# Fitting an antibody to a DUF5678 domain

A tryptophan on a strand of the target was the landmark of this site, which also took in a histidine, several acidic residues and a greasy C-terminal tail. The target was a DUF5678 domain-containing protein from a Chloroflexota bacterium, and the binder was an antibody Fv.

Target sequence: MAPIISKEEAEELLAPFGGLEAALEGLRAVEANRQYLEAHREELEQQYADEWIGMLNQRVVAHGTDPEQVRQAVVDAGGDPHSVFLEHLTTDEQVWLL

Starting binder: VH: QVQLVQSGAEVKKPGESLKISCKGSGYMFIYYDLGWVRQKPGKGLEWVGIISPYRDKIRYSPSFQGLVTFSADKSSSTAYLQWSSLQASDTAIYYCARSHGSRKRAGMDVWGQGTTVTVSS VL: QSVLTQPPSASGTPGQRVTISCSGGSSNIGGTYVNWYQQLPATAPKLLIYNNDKRPSGVSDRFSGSKSGTSASLAISGLQSVDEADYFCAAADKSLRVLLFGGGTKLTVL

Predicted starting complex, target first:
Amino acid sequence: MAPIISKEEAEELLAPFGGLEAALEGLRAVEANRQYLEAHREELEQQYADEWIGMLNQRVVAHGTDPEQVRQAVVDAGGDPHSVFLEHLTTDEQVWLL
Amino acid sequence: QVQLVQSGAEVKKPGESLKISCKGSGYMFIYYDLGWVRQKPGKGLEWVGIISPYRDKIRYSPSFQGLVTFSADKSSSTAYLQWSSLQASDTAIYYCARSHGSRKRAGMDVWGQGTTVTVSS
Amino acid sequence: QSVLTQPPSASGTPGQRVTISCSGGSSNIGGTYVNWYQQLPATAPKLLIYNNDKRPSGVSDRFSGSKSGTSASLAISGLQSVDEADYFCAAADKSLRVLLFGGGTKLTVL
């Protein structure tokens, strides 16, 4: 399919991510973490039930009940503060929304 | 720094509609739940319900089901509480409050200042 | 719609220890976390205790919470005039899938 935006528009969209190459590296990192998570989901849900996890380089580097604290811990471990991988692992669906 | 700021006081007549707002700042809005709590004059606290932007889920108290609507605009970090037809019994202060949405961490740890809604003829 | 029972009032003199009780059932206090809120006159509630006995940052260690069976208790030691407020317990109910508040306790100092 032909692109629906100009080259100049694409450059403006990607500038906050450091250009096209950096944006692609970010997407690859997110995908690698997601693939690791799905491959190990049962184990991780047992270990981190009802918590947020933060991942860096296909490893869980932080976990806890406060997503802002988990995000910060990933940043402290060397993660990109603008692109932190967070996931809430839940085994029980709705009674705990409170 | 974490803050919930609610829209100003409202004076309405029965049958009118109303939408009030709660804007969060200083935190990652989409990763926390937002509860709505009612307090009638001289009375205690009543849970109205909760919205979870991360989960795209809403839970209303049965007492309010069908009477109010919650929504959120993630891009502006703002949640809304709406009535399609106000009644005099809706006269109260309405608070929004943040919670963690995890069964290992309960409680609403940040509260807005409240929006006073007065419904009278 | 409150099913959590609190005494409507409590009192004490400065320096005393006061407790406020909260009674519920197995589907709420007995099976979920209890939280406590302080509401000073004409202000929004403030989280005082969460997860039965934990204090948020900035809450004095004069406040403590406990839970046993289907009952919970808030204790205030070294009572001060600034503690004069309404106090509410809260807990989720697993069967009803709602958040319950107690009716509140008005604490008078002096």
């Amino acid at each position: 399919m032909a692109p629906i935006i100009s080259k100049e528009e694409a450059e403006e969209l990607l500038a906050p991510f450091g250009g096209l190459e950096a944006a692609l590296e970010g997407l690859r990192a997110v995908e690698a973490n997601r693939q690791y998570l799905e491959a190990h989901r049962e184990e991780l849900e047992q270990q981190y039930a009802d918590e947020w996890i933060g991942m860096l380089n296909q490893r869980v580097v932080a976990h806890g009940t406060d997503p802002e604290q988990v995000r910060q811990a990933v940043v402290d471990a060397g993660g990109d503060p603008h692109s932190v991988f967070l996931e809430h692992l839940t085994t029980d669906e709705q009674v705990w929304l409170l | 720094q974490v803050q919930l700021v609610q829209s100003g006081a409202e004076v309405k007549k029965p049958g009118e509609s109303l939408k009030i707002s709660c804007k969060g700042s200083g935190y990652m809005f989409i990763y926390y739940d937002l509860g709505w709590v009612r307090q009638k004059p001289g009375k205690g606290l009543e849970w109205v319900g909760i919205i979870s932007p991360y989960r795209d889920k809403i839970r209303y108290s049965p007492s309010f089901q069908g009477l109010v609507t919650f929504s959120a605009d993630k891009s502006s970090s703002t949640a809304y509480l709406q009535w399609s037809s106000l009644q005099a019994s809706d006269t109260a202060i309405y608070y929004c409050a943040r919670s963690h949405g995890s069964r290992k961490r309960a409680g609403m740890d940040v509260w807005g200042q409240g929006t006073t809604v007065t419904v009278s003829s | 719609q409150s099913v959590l029972t609190q005494p409507p009032s409590a009192s004490g003199t400065p320096g005393q220890r006061v407790t406020i009780s909260c009674s519920g059932g197995s589907s709420n206090i007995g099976g979920t976390y209890v939280n406590w809120y302080q509401q000073l006159p004409a202000t929004a509630p403030k989280l005082l205790i969460y997860n039965n006995d934990k204090r948020p940052s900035g809450v004095s260690d004069r406040f403590s919470g406990s839970k046993s069976g289907t009952s919970a208790s808030l204790a205030i030691s070294g009572l001060q005039s600034v503690d004069e407020a309404d106090y509410f317990c809260a807990a989720a109910d697993k069967s009803l899938r709602v958040l319950l508040f107690g009716g509140g306790t008005k604490l008078t100092v002096l």

All structures and binding effects described here, however plausible, were computed and never measured. HC and LC mark the binder's heavy and light chains, each numbered sequentially. Every step began from the parent, the best design up to that point.

## The heavy chain at the helix and strands

Step 1 was HC Y32R, in CDR-H1. The tyrosine lay against target Pro67 and Glu68, hydrogen bonding to Asp66 and the Glu68 backbone. With this replacement, predicted engagement with the target was severely impaired. The variant could not be placed reliably. Arginine suited the acidic neighbours in charge, but probably could not reproduce the ring's fit.

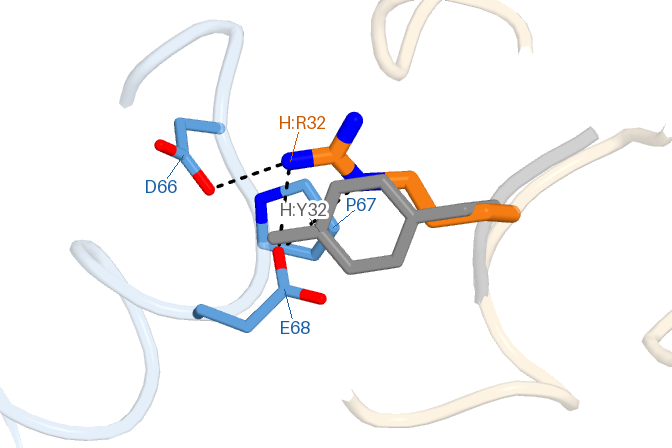
HC Y32R beside target Asp66, Pro67 and Glu68, with the old side chain gray, the new one orange and target residues blue. These views use one predicted model apiece and draw its polar contacts as dashes; the description keeps to bonds found in a majority of the models.

Step 2 was HC Y31V+R103G. Tyr31, in CDR-H1, rested on target Trp52, Pro67 and Leu86, while Arg103, in CDR-H3, formed salt bridges with target Asp50 and Asp92. The new sequence was predicted to bind far more loosely, and its position was uncertain. Lost packing, lost charge pairing or both could have been responsible.

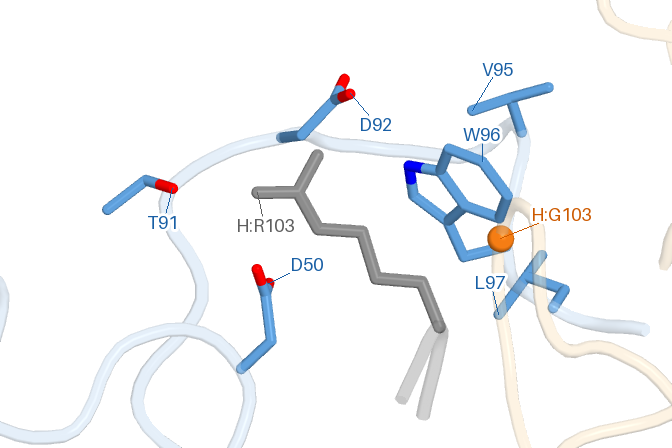
HC R103G, overlaid on the parent's pose, with target Asp50, Asp92 and Trp96.

Step 3, HC Y31D, changed only the ring touching target Trp52, Pro67 and Leu86. What it did, in the prediction, was sharply reduce binding. No dependable complex emerged. A short, charged side chain presumably left this hydrophobic patch uncovered and was costly to bury.

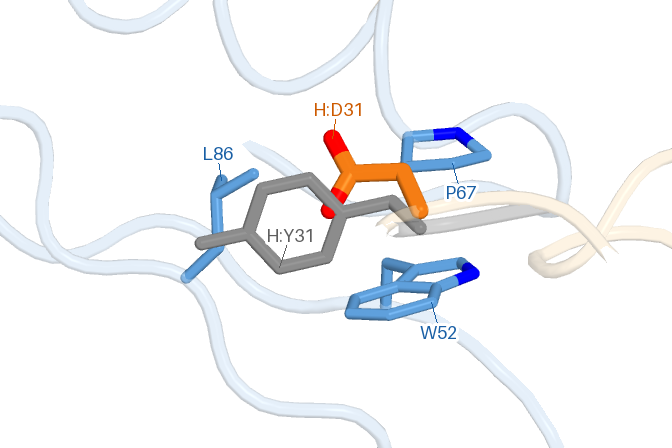
HC Y31D, overlaid on the parent's pose, with target Trp52, Pro67 and Leu86.

Step 4 was HC Y54V, in CDR-H2, where tyrosine leaned on target Trp52 and His88 and hydrogen bonded to the His88 backbone. The variant's predicted affinity decreased. Its placement was doubtful, but valine had neither a hydroxyl nor a broad ring, and probably needed them here.

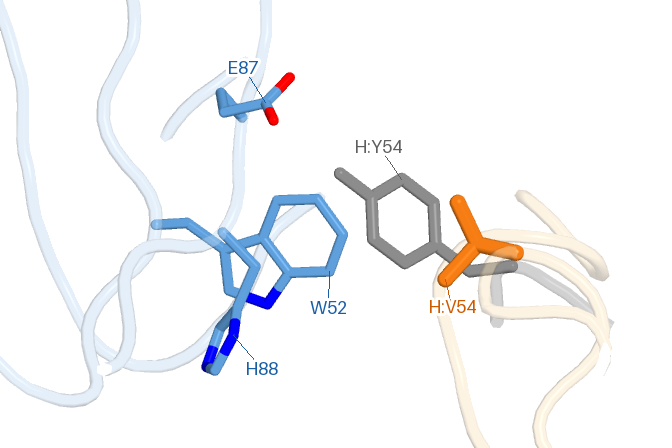
HC Y54V with target Trp52, Glu87 and His88.

Step 5, HC Y31R+R55T, replaced the tyrosine on the target's Trp52 patch and a CDR-H2 arginine that hydrogen bonded to target His88. The pair was expected to weaken binding greatly. Again the model found no convincing arrangement. Losing the ring might have sufficed, though the threonine's share remained unknown.

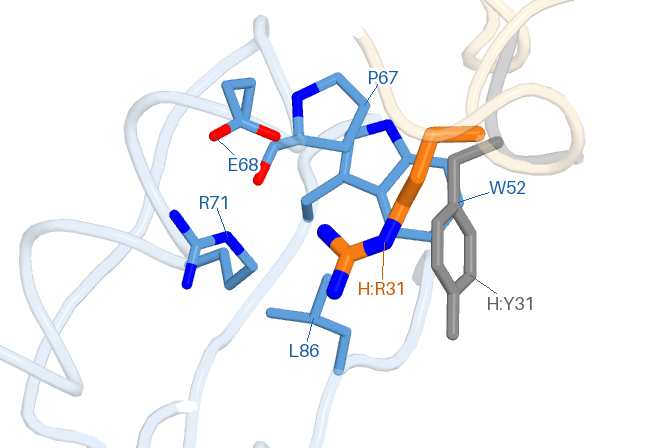
HC Y31R, overlaid on the parent's pose, with target Trp52, Pro67 and Leu86.

## Around the target's tail

Step 6 changed the binder by HC D33N, at a CDR-H1 aspartate that only grazed target Leu97. What followed for predicted binding was enhancement, and the variant became the parent. Asn33 hydrogen bonded to the backbone of target Trp96, and LC Tyr33 met target Leu98, although HC Tyr32 lost its hydrogen bonds. A neutral amide, able to donate a hydrogen bond, probably suited the greasy tail better than a carboxylate.

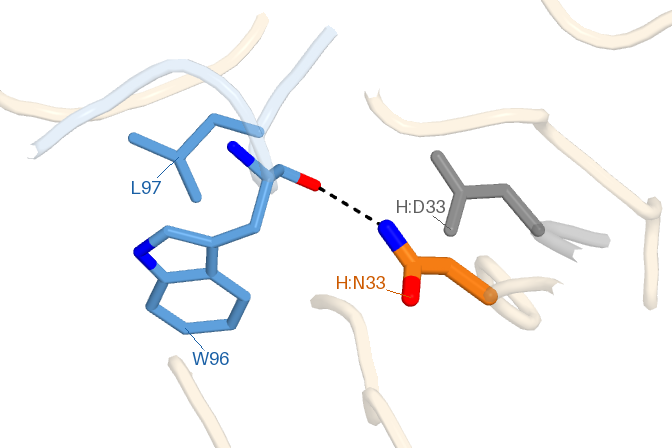
HC D33N with target Trp96 and Leu97.

Step 7 was LC V98A+L99V, in CDR-L3. Val98 brushed target Leu97, and Leu99 had no lasting contact in this parent. Taking on the pair enhanced modelled engagement, so both were kept. The new residues each touched target Leu97 only lightly, while HC Ala106 gained packing on target Leu98. Smaller side chains may have let the tail settle, but neither could be credited alone.

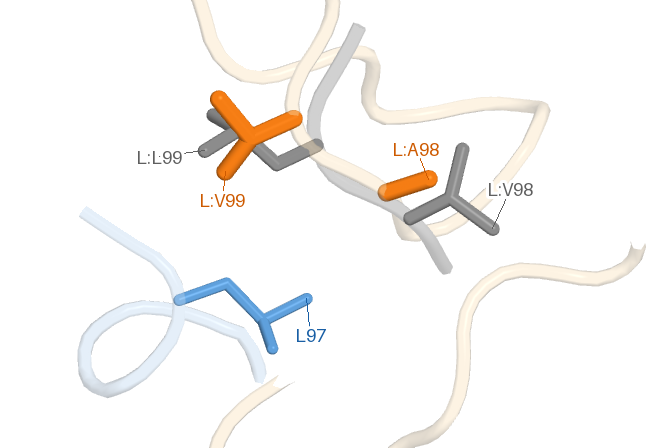
LC V98A+L99V with target Leu97.

Step 8 was HC G101I, at a CDR-H3 glycine that skimmed target His88, Val95, Trp96 and Leu98. This sequence was predicted to bind more tightly and became the parent. Ile101 packed against target Trp52 and His88, apparently filling space that glycine had left empty. The binder also shifted: HC Tyr32 regained its bond to target Asp66, while HC Asn33 lost its bond to Trp96.

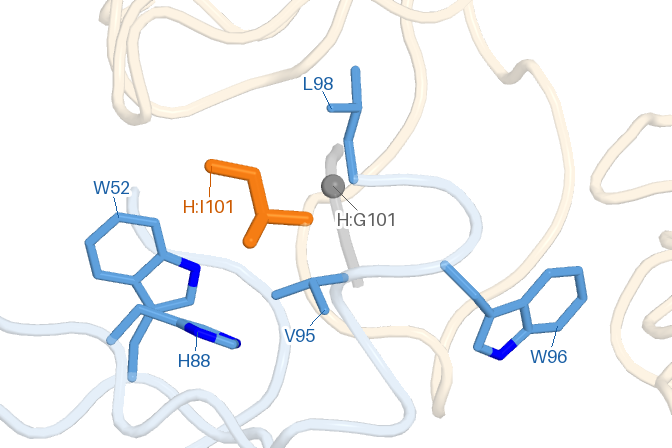
HC G101I with target Trp52, His88, Val95, Trp96 and Leu98.

## CDR-H1 and CDR-H2 revisited

Step 9 was HC Y31Q+I51M. Tyr31 still covered target Trp52, Pro67 and Leu86, whereas Ile51, in CDR-H2, hardly reached target Leu98. The pair's computed effect was to reduce binding steeply, with no trustworthy pose. Methionine's part was unresolved, but every variant lacking Tyr31 had fared badly, suggesting a need for its aromatic surface.

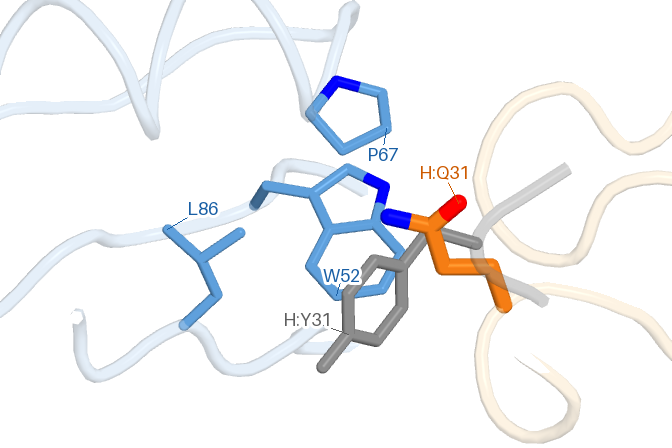
HC Y31Q with target Trp52, Pro67 and Leu86.

Step 10, HC Y54L, returned to the tyrosine lying on target Trp52 and His88 and bonded to the latter's backbone. The variant's modelled affinity decreased. Leucine scarcely reached Trp52, and HC Ile101 lost its packing there too. As with valine, hydrophobicity alone seemed a poor substitute for a ring and hydroxyl.

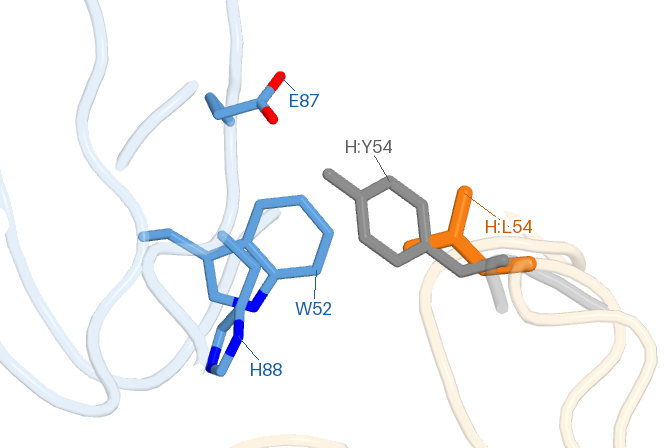
HC Y54L with target Trp52, Glu87 and His88.

Step 11 was HC Y32R+I58L. Tyr32 held target Asp66, Pro67 and Glu68 through packing and hydrogen bonds, and Ile58, in CDR-H2, grazed target Leu98. The pair was expected to weaken binding severely. Arg32 formed salt bridges with Asp66 and Glu68 and still touched Pro67, while Leu58 made no stable contact. These contacts did not explain so large a loss, but taken with step 1 the result suggested that charge pairing could not replace the tyrosine.

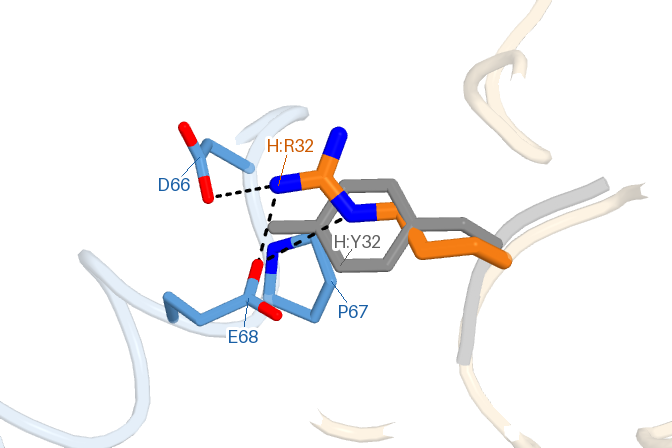
HC Y32R with target Asp66, Pro67 and Glu68.

Step 12 introduced HC M28K, in CDR-H1, where methionine spread over target Pro67, Glu68, Arg71 and Leu86. Predicted binding was impaired. Lys28 found no steady partner, and HC Tyr32 lost its packing on Glu68. Lysine's charged tip probably preferred water to a partly greasy surface beside target Arg71.

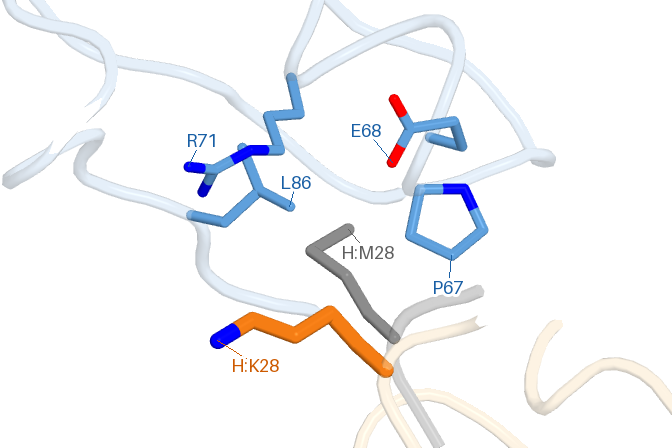
HC M28K with target Pro67, Glu68, Arg71 and Leu86.

## The tail and the acidic loops

Step 13 was LC A92P, at a CDR-L3 alanine nestled against target Trp96 and Leu97. Predicted engagement was roughly preserved, and the parent was retained. Proline kept only the Trp96 contact. CDR-H3 loosened its hold on target Ala49 and Asp50 but gained bonds to Thr65, Asp66 and His88, changes that may have cancelled out.

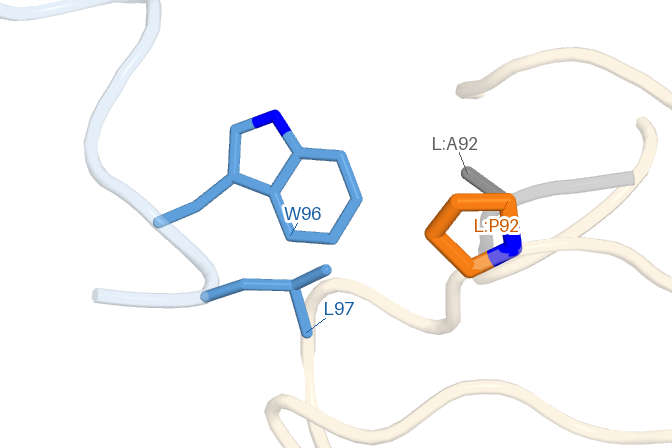
LC A92P with target Trp96 and Leu97.

Step 14 was HC R59L, at a CDR-H2 arginine resting on target Leu97. The sequence was predicted to bind about as tightly as before and was not carried forward. Leucine lay on target Leu98 instead, suggesting that this position offered mainly nonpolar contact and did not need its charge.

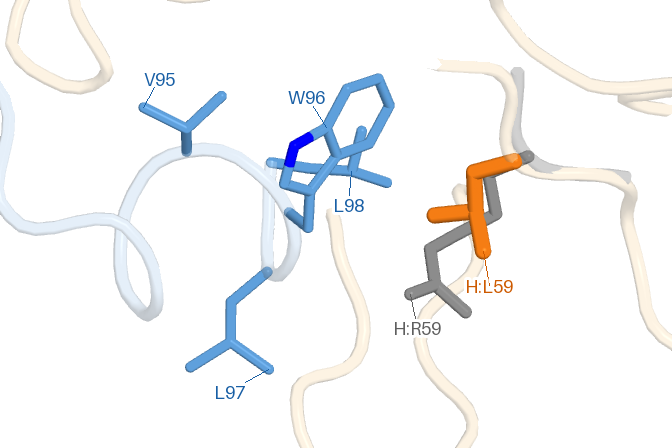
HC R59L with target Val95, Trp96, Leu97 and Leu98.

Step 15 was HC H100K + LC D93N. His100, in CDR-H3, packed against target Asp66, and Asp93, in CDR-L3, lightly touched target Trp96. Together they greatly reduced computed binding. Lys100 made a salt bridge with Asp66, but Asn93 had no steady contact, and the binder moved, taking HC Ser102 off target Asp50 and Thr65. That disruption may have outweighed the new charge pair, though either replacement could have caused it.

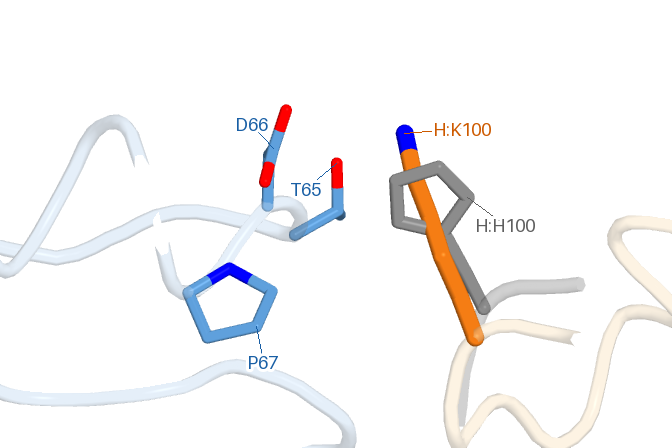
HC H100K with target Thr65, Asp66 and Pro67.

## What the target wanted

The best design came from step 8. It carried HC D33N+G101I and LC V98A+L99V, had a confidently modelled interface, and was predicted to bind far better than the starting antibody.

Final binder: VH: QVQLVQSGAEVKKPGESLKISCKGSGYMFIYYNLGWVRQKPGKGLEWVGIISPYRDKIRYSPSFQGLVTFSADKSSSTAYLQWSSLQASDTAIYYCARSHISRKRAGMDVWGQGTTVTVSS VL: QSVLTQPPSASGTPGQRVTISCSGGSSNIGGTYVNWYQQLPATAPKLLIYNNDKRPSGVSDRFSGSKSGTSASLAISGLQSVDEADYFCAAADKSLRAVLFGGGTKLTVL

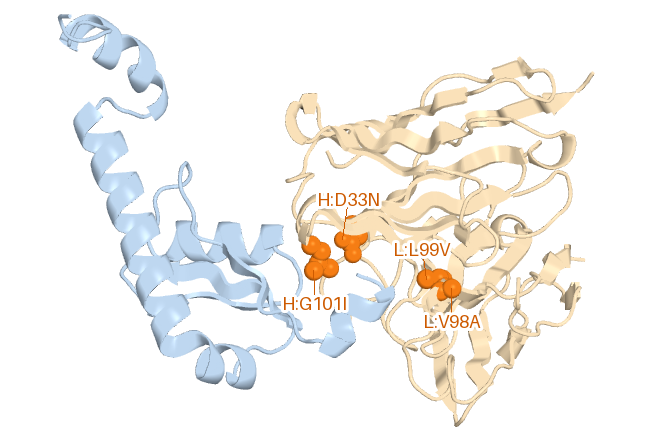
The whole final complex, with the target pale blue, the binder pale orange and side chains that differ from the start as orange spheres.

The predictions favored tyrosines at HC 31 and 54 and isoleucine at HC 101, all gathered on target Trp52. Along the target's Pro67 helix, they favored methionine at HC 28 and tyrosine at HC 32. HC Ser102, Arg103 and Lys104 supplied polar contacts to target Asp50 and Glu51, although none was tested alone.

Near the tail, the predictions preferred neutral asparagine at HC 33 and the smaller alanine and valine pair at LC 98 and 99, while tolerating proline at LC 92 and leucine at HC 59. They argued against trading the key tyrosines for aliphatic or charged residues, and against giving up a well-packed side chain for a positive charge merely because a target carboxylate lay nearby.